User: Which surface of the target does this binder cover? The target is a potassium channel domain-containing protein from Triparma, and the binder is a 65-residue minibinder.

Target sequence: MIPSVLKTILFFASCYYYLHNHLPSSPPHFNFTDDLFDPLYFSVTVSSTVGFGDLGPQTRLSKCVVMLQMCTTVFNVFNCIKGILSPQEEQGGGKGKKGKGKSQ

Starting binder sequence: NPPAPGPSSMYNADHRLMRRATRKLVRRLLRAARKLAKEGSPSAQKKARQHRIYASILEIELALD

Backbone model:
């Protein structure tokens, strides 16, 4: 749950770092000034959906990678919610319900 | 009650894909760091260290799996 979100943040921060440093373009893929820290900061702002706008993708490729992070983050959240809404498969006992009590 | 076999199966496959992508990225970062270290300039050495830092972060992520 939280580890999955953290893994997403770290993976995409590393992707942004790699794009910034290895795929030079004009314009640059990102407007980072600190090559080490800004990719991590940017990844956190994307995963938290905050998006302060101080840093952002400047190229089609970087925008595509950001979109992937957004989709991955939504998927991670959906899986977390799904686990909460379906707490157990069968527990014996009792009254299983999925949503609105039925079973009767 | 559908167990989460579909979600569980997709979740496990997605988890494997992410681990594989992470290992690939680690390998690319370390390969690039070695190339940069061979260039020998001070800026290339700094970038090589930065690449190794990100690779180490990802290696820790993999170990926590």
């Amino acid at each position: 749950m939280i580890p999955s979100v953290l893994k997403t943040i770290l993976f995409f921060a590393s992707c942004y770092y790699y794009l910034h440093n290895h795929l030079p373009s004009s314009p640059p893929h990102f407007n980072f000034t600190d090559d080490l820290f800004d990719p991590l900061y940017f990844s956190v702002t994307v995963s938290s959906t905050v998006g302060f706008g101080d840093l952002g993708p400047q190229t089609r490729l970087s925008k595509c990678v950001v979109m992937l992070q957004m989709c991955t983050t939504v998927f991670n959240v959906f899986n977390c919610i799904k686990g909460i809404l379906s707490p157990q498969e069968e527990q014996g006992g009792g009254k299983g319900k999925k949503g609105k009590g039925k079973s009767q | 009650n559908p167990p989460a076999p579909g979600p569980s199966s997709m979740y496990n496959a997605d988890h494997r894909l992410m681990r594989r992508a992470t290992r690939k990225l680690v390998r690319r970062l370390l390969r690039a760091a070695r190339k940069l270290a061979k260039e020998g300039s001070p800026s290339a050495q700094k970038k090589a260290r930065q690449h190794r830092i990100y690779a180490s972060i990802l290696e820790i992520e993999l170990a926590l799996d």

Reply: It covers a largely hydrophobic, aromatic surface running along the target's helix from K7 to H22, together with a neighbouring patch around L36 and L40. Two binder helices lie against it. All structures and changes in binding discussed here come from computational prediction, with no laboratory measurement behind them.

User: In the first trial, does E61→D give the target a stronger partner than the starting design?

Reply: No, the prediction is an equivalent one, so the starting design remains the running best. E61, on the binder's second helix, rests against the target's K7. The shorter aspartate keeps the charge and that contact, touches L10 and hydrogen bonds to the backbone of F11. Binder L58 and L64 also pick up target F11 and L6, but these additions bring no clear advantage.

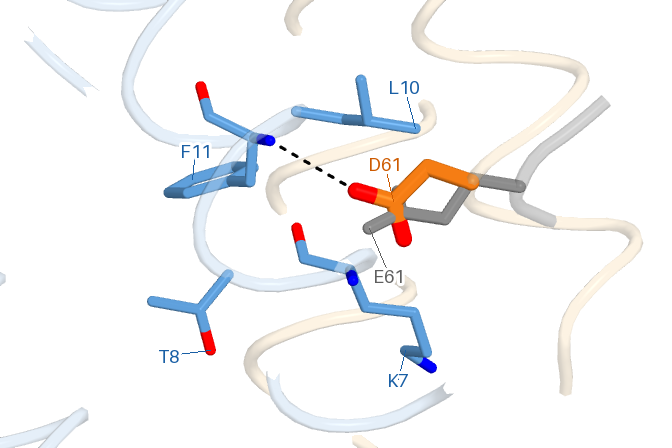
E61→D beside target K7, T8, L10 and F11, with the old side chain gray, the new one orange and target residues blue. The close-ups each come from a single predicted structure, whose polar contacts are dashed; only those that persist from model to model count as bonds in the text.

User: Is P7→W tolerated without loss of affinity?

Reply: Yes, with predicted affinity about unchanged. The proline, on the binder's first helix, only grazes target K82, and tryptophan only grazes N79. The large ring probably adds little because it finds so little surface to lie against.

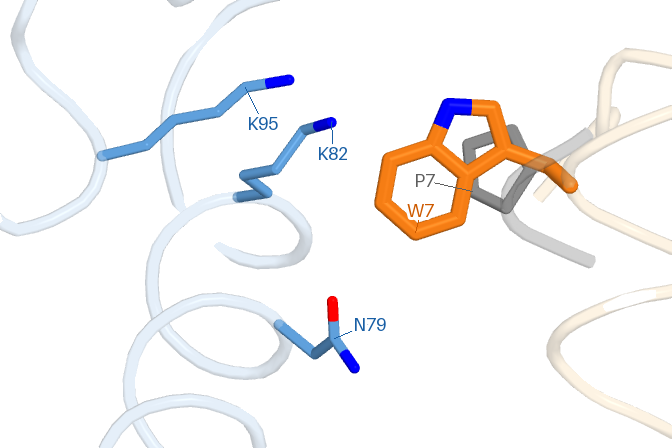
P7→W with target N79, K82 and K95.

User: How would you characterise the impact of E61→A on the bound state?

Reply: Its modelled stability is essentially unaltered. The binder shifts its pose, and alanine touches target L10 where glutamate touched K7. Since both shortening and removing the acid are tolerated, the charge here seems dispensable.

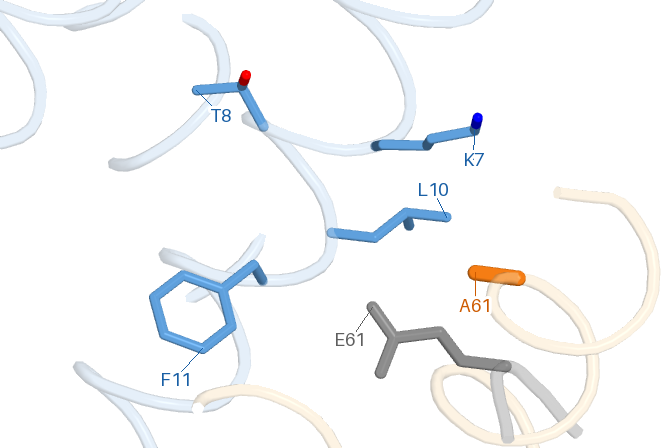
E61→A with target K7, T8, L10 and F11.

User: Does Y54→F give better affinity than the running best has?

Reply: No, predicted affinity is poorer. Y54, on the binder's second helix, nestles among target A13, S14, Y17 and L36 and hydrogen bonds to the backbone of L36 and L40. Phenylalanine keeps the ring but lacks the hydroxyl, and the variant cannot be placed on the target with confidence. This suggests that the hydroxyl helps anchor the binder.

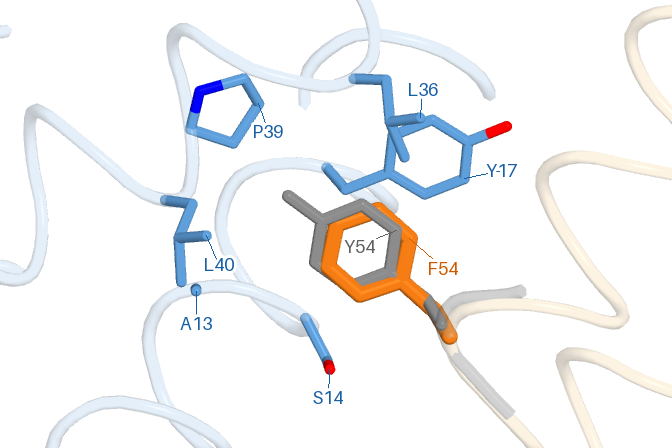
Y54→F with target A13, S14, Y17, L36, P39 and L40.

User: Choose one label for G6→D: beneficial, detrimental, or neutral.

Reply: Neutral, by prediction. Neither residue makes a lasting target contact from this binder loop. Binder E61 gains a contact with target L10, to no evident effect.

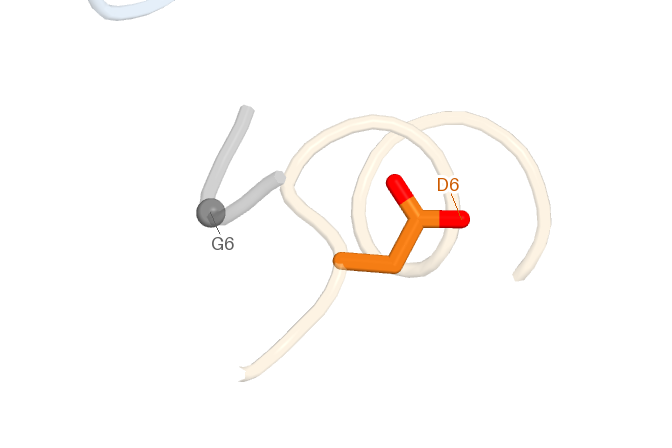
G6→D, with the old binder laid onto the new pose and no target residue near enough to draw.

User: Does N1→A make a stronger partner for the target?

Reply: No, it is predicted to be an equivalent one. The asparagine at the binder's tip just brushes target E89, and alanine has no consistent contact, so there seems little to lose. The starting design is still the running best.

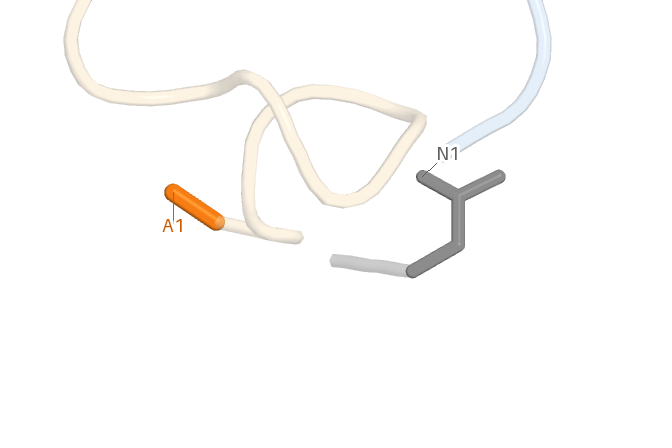
N1→A, with the old binder laid onto the new pose and no target residue within drawing range.

User: Can the binder take D14→H without losing affinity?

Reply: Yes, and predicted affinity even improves, making this the new running best. On the binder's first helix, aspartate hardly reaches target F75, whereas histidine packs against it. A ring plausibly suits that aromatic neighbour better than a small, charged carboxylate does. The gain comes even though binder Q50 loses its hydrogen bond to target Y17.

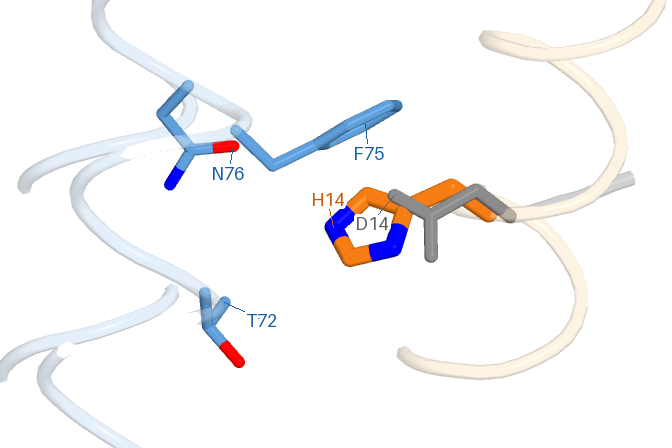
D14→H with target T72, F75 and N76.

User: What does Y54→K do to the bound state?

Reply: It is predicted to be greatly destabilised. Lysine gives up both the ring that sits against target Y17 and L36 and the hydroxyl that bonds to the target backbone, and no reliable pose emerges. A flexible, charged chain is probably a poor fit for this largely nonpolar pocket.

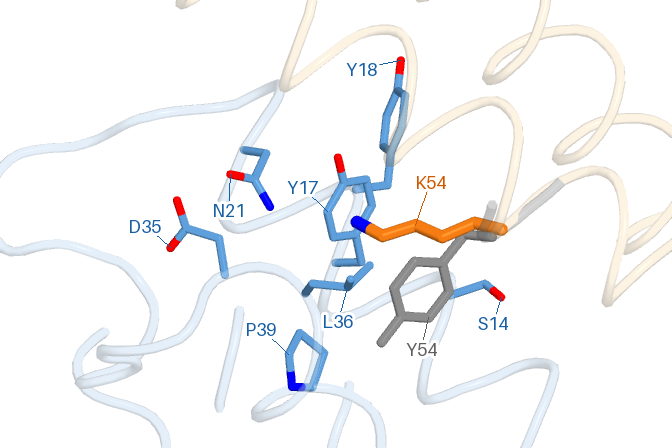
Y54→K laid onto the earlier design's pose, with target S14, Y17, Y18, N21, D35, L36 and P39.

User: Does R28→V improve on the affinity of the running best?

Reply: No, the computed affinity is poorer. Arginine and valine both contact target Y18 from the binder's first helix, so the contacts alone do not explain the drop. Valine may cover less of the ring, and its branching next to the backbone is less favorable in a helix.

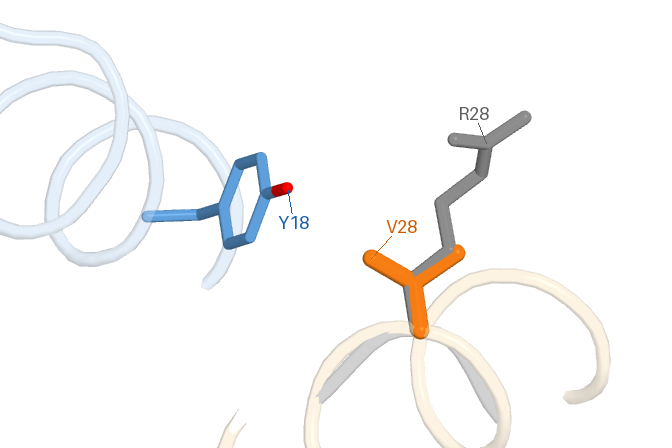
R28→V beside target Y18, with the old binder laid onto the new pose.

User: Is L25→I beneficial, detrimental, or neutral?

Reply: Strongly detrimental in the prediction. L25, on the binder's first helix, fits among target F11, S14, C15 and Y18. Isoleucine keeps F11 and C15 but loses S14 and Y18. The two side chains have the same size and similar hydrophobicity, so shape is the likely issue.

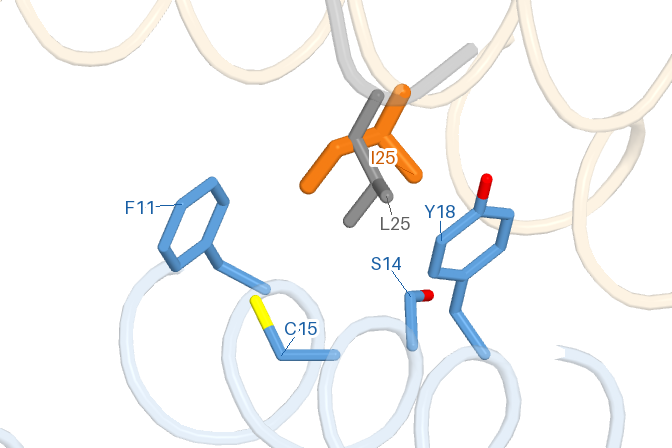
L25→I with target F11, S14, C15 and Y18.

User: Does the target get a stronger partner with Q50→E?

Reply: Yes, a stronger one is predicted, and this becomes the running best, carrying D14→H with it. Glutamine on the binder's second helix lies against target Y17 and L36. Glutamate keeps that packing and restores the hydrogen bond to Y17, plausibly because a carboxylate is a good acceptor for a tyrosine hydroxyl. Meanwhile Y17 loses its contact with binder L29 and its hydrogen bond to the backbone of binder H51.

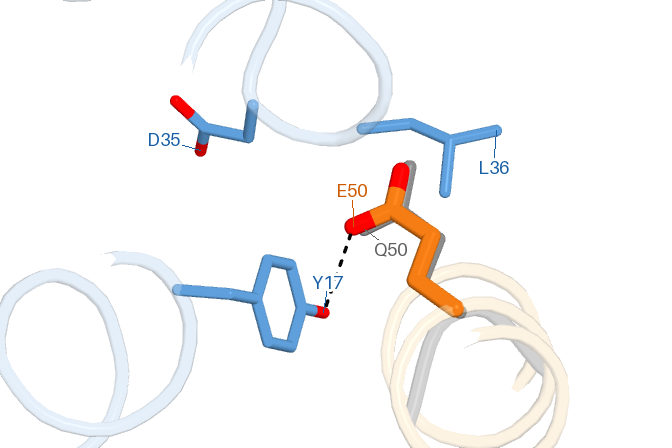
Q50→E with target Y17, D35 and L36.

User: Is affinity preserved with M18→V?

Reply: No, much of the predicted affinity is lost. Methionine extends from the binder's first helix to target F11, while valine holds no stable contact. Binder R28 also comes away from target Y18. The position appears to need a side chain long enough to reach the F11 ring.

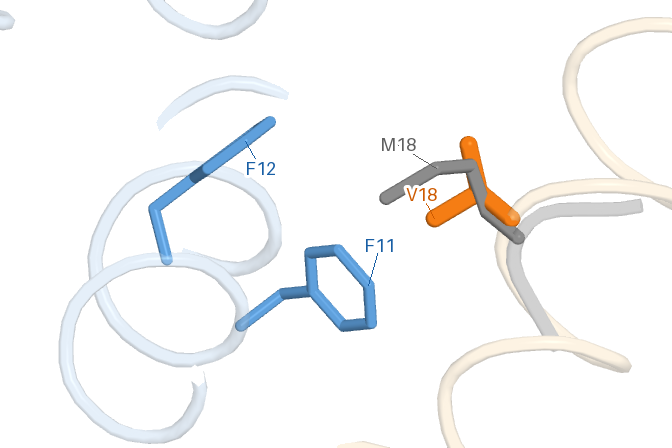
M18→V with target F11 and F12.

User: How does the bound state respond to L29→A?

Reply: The model has it severely destabilised. In the running best, this leucine on the first helix leans on target Y18. With alanine, the binder has no dependable placement. A lone methyl group probably leaves a gap beside the tyrosine.

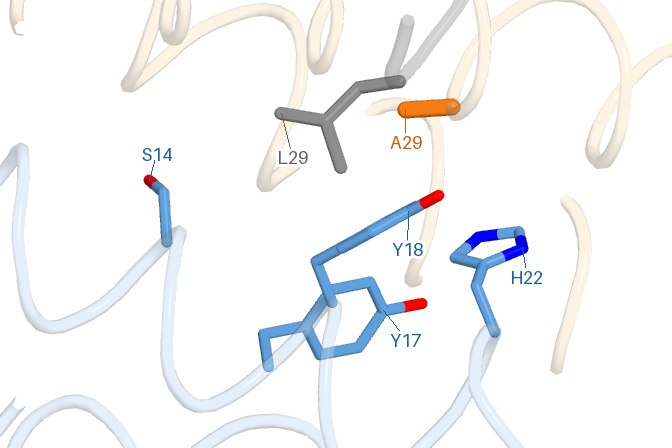
L29→A with target S14, Y17, Y18 and H22.

User: Does L29→H give better affinity than the running best has?

Reply: Yes, predicted affinity is better, and the substitution joins D14→H and Q50→E in the new running best. Histidine keeps leucine's contact with target Y18 and adds hydrogen bonds to the side chain and backbone of S14. It seems to supply the bulk that alanine lacks while also satisfying a polar spot. Nearby, binder H51 loses its hydrogen bond to target Y17 and settles against Y18 and H22.

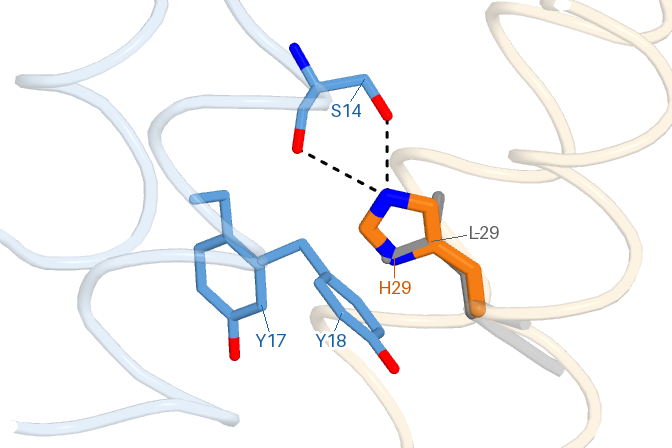
L29→H with target S14, Y17 and Y18.

User: Which label fits R28→L: beneficial, detrimental, or neutral?

Reply: The prediction is neutral, so the running best keeps arginine. Leucine lies against target Y18 as arginine does, which suggests that the positive charge is unnecessary. Valine's earlier loss fits a need for more reach or a better helix former, both of which leucine and arginine offer.

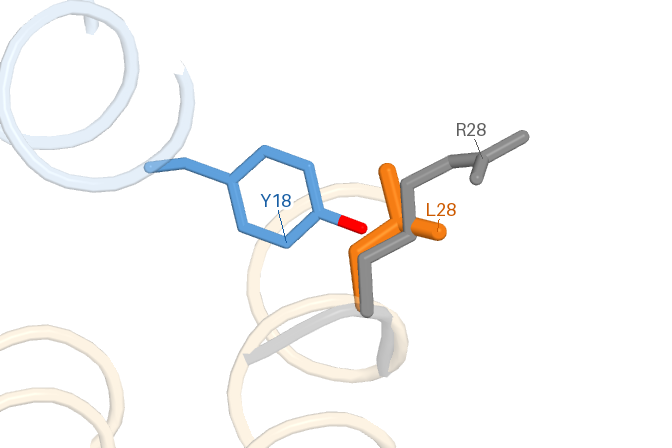
R28→L beside target Y18.

User: Would E50→L give the target a stronger partner?

Reply: No, a far weaker one is expected. Glutamate packs against target Y17 and L36 and hydrogen bonds to Y17. Leucine cannot make that bond, and its pose is uncertain. Taken with glutamine's intermediate result, this points to a position that favors a polar tip, preferably a good acceptor.

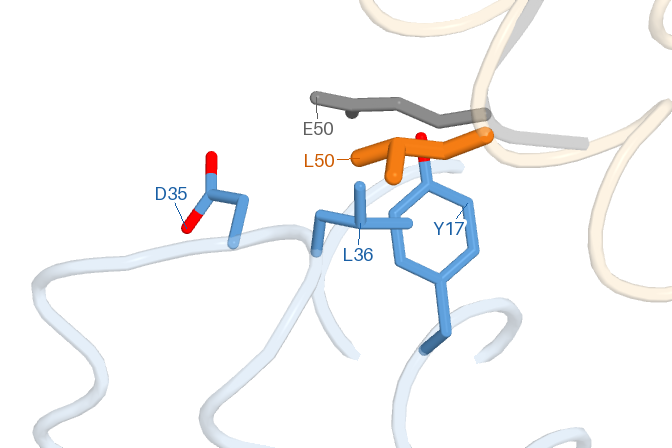
E50→L laid onto the earlier design's pose, with target Y17, D35 and L36.

User: Is Y54→N tolerated without loss of affinity?

Reply: No, predicted affinity falls sharply. Asparagine still touches target S14 and Y17 and forms a hydrogen bond to S14, but it loses tyrosine's packing with A13 and L36 and the bonds to the L36 and L40 backbone. Binder I53 and L58 lose target L36 and L10 respectively, and binder E50 ends up near the like charge of target D35. Of the residues tried here, apparently only tyrosine both fills the pocket and reaches the backbone beyond it.

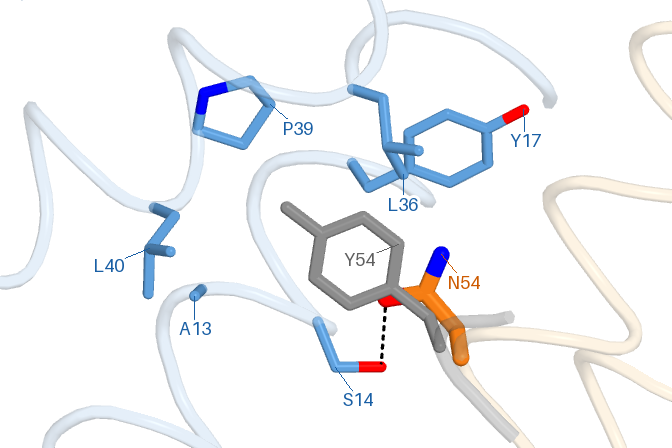
Y54→N with target A13, S14, Y17, L36, P39 and L40.

User: Which design is best overall, and what does this target want from a binder?

Reply: The best design carries D14→H/L29→H/Q50→E. It is predicted to bind far better than the starting design, with a confidently modelled interface.

Final binder sequence: NPPAPGPSSMYNAHHRLMRRATRKLVRRHLRAARKLAKEGSPSAQKKAREHRIYASILEIELALD

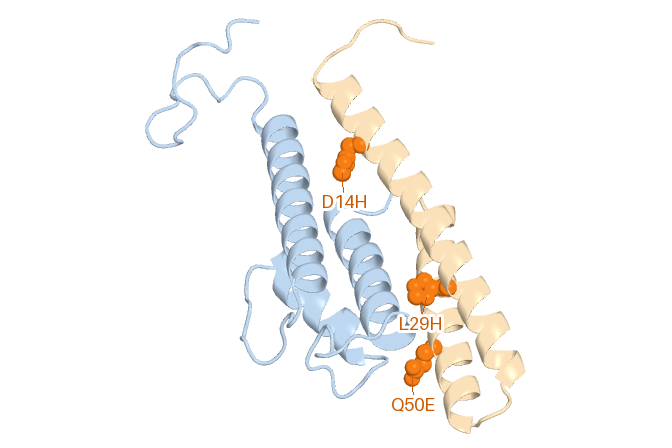
The whole final complex, with the target pale blue, the binder pale orange and the side chains that differ from the start as orange spheres.

The predictions favor closely fitted side chains along the target's aromatic surface, with hydrogen bonds at particular spots. On the binder's first helix, that means histidine at 14 against target F75, the long methionine at 18 reaching F11, and leucine at 25 against F11, S14 and C15. Target Y18 is well served by arginine or leucine at 28 and by histidine at 29, which also bonds to S14.

On the second helix, they favor glutamate at 50 to hydrogen bond with target Y17, and tyrosine at 54 to fill the pocket and bond to the backbone of L36 and L40. Binder H15 and D65 keep polar contacts with target K7, though their importance is untested. Binder positions 1, 6, 7 and 61 accept the substitutions tried with little effect.

The predictions argue against valine at 18 or 28, isoleucine at 25, alanine at 29, a purely hydrophobic side chain at 50, and replacing the tyrosine at 54, even with phenylalanine.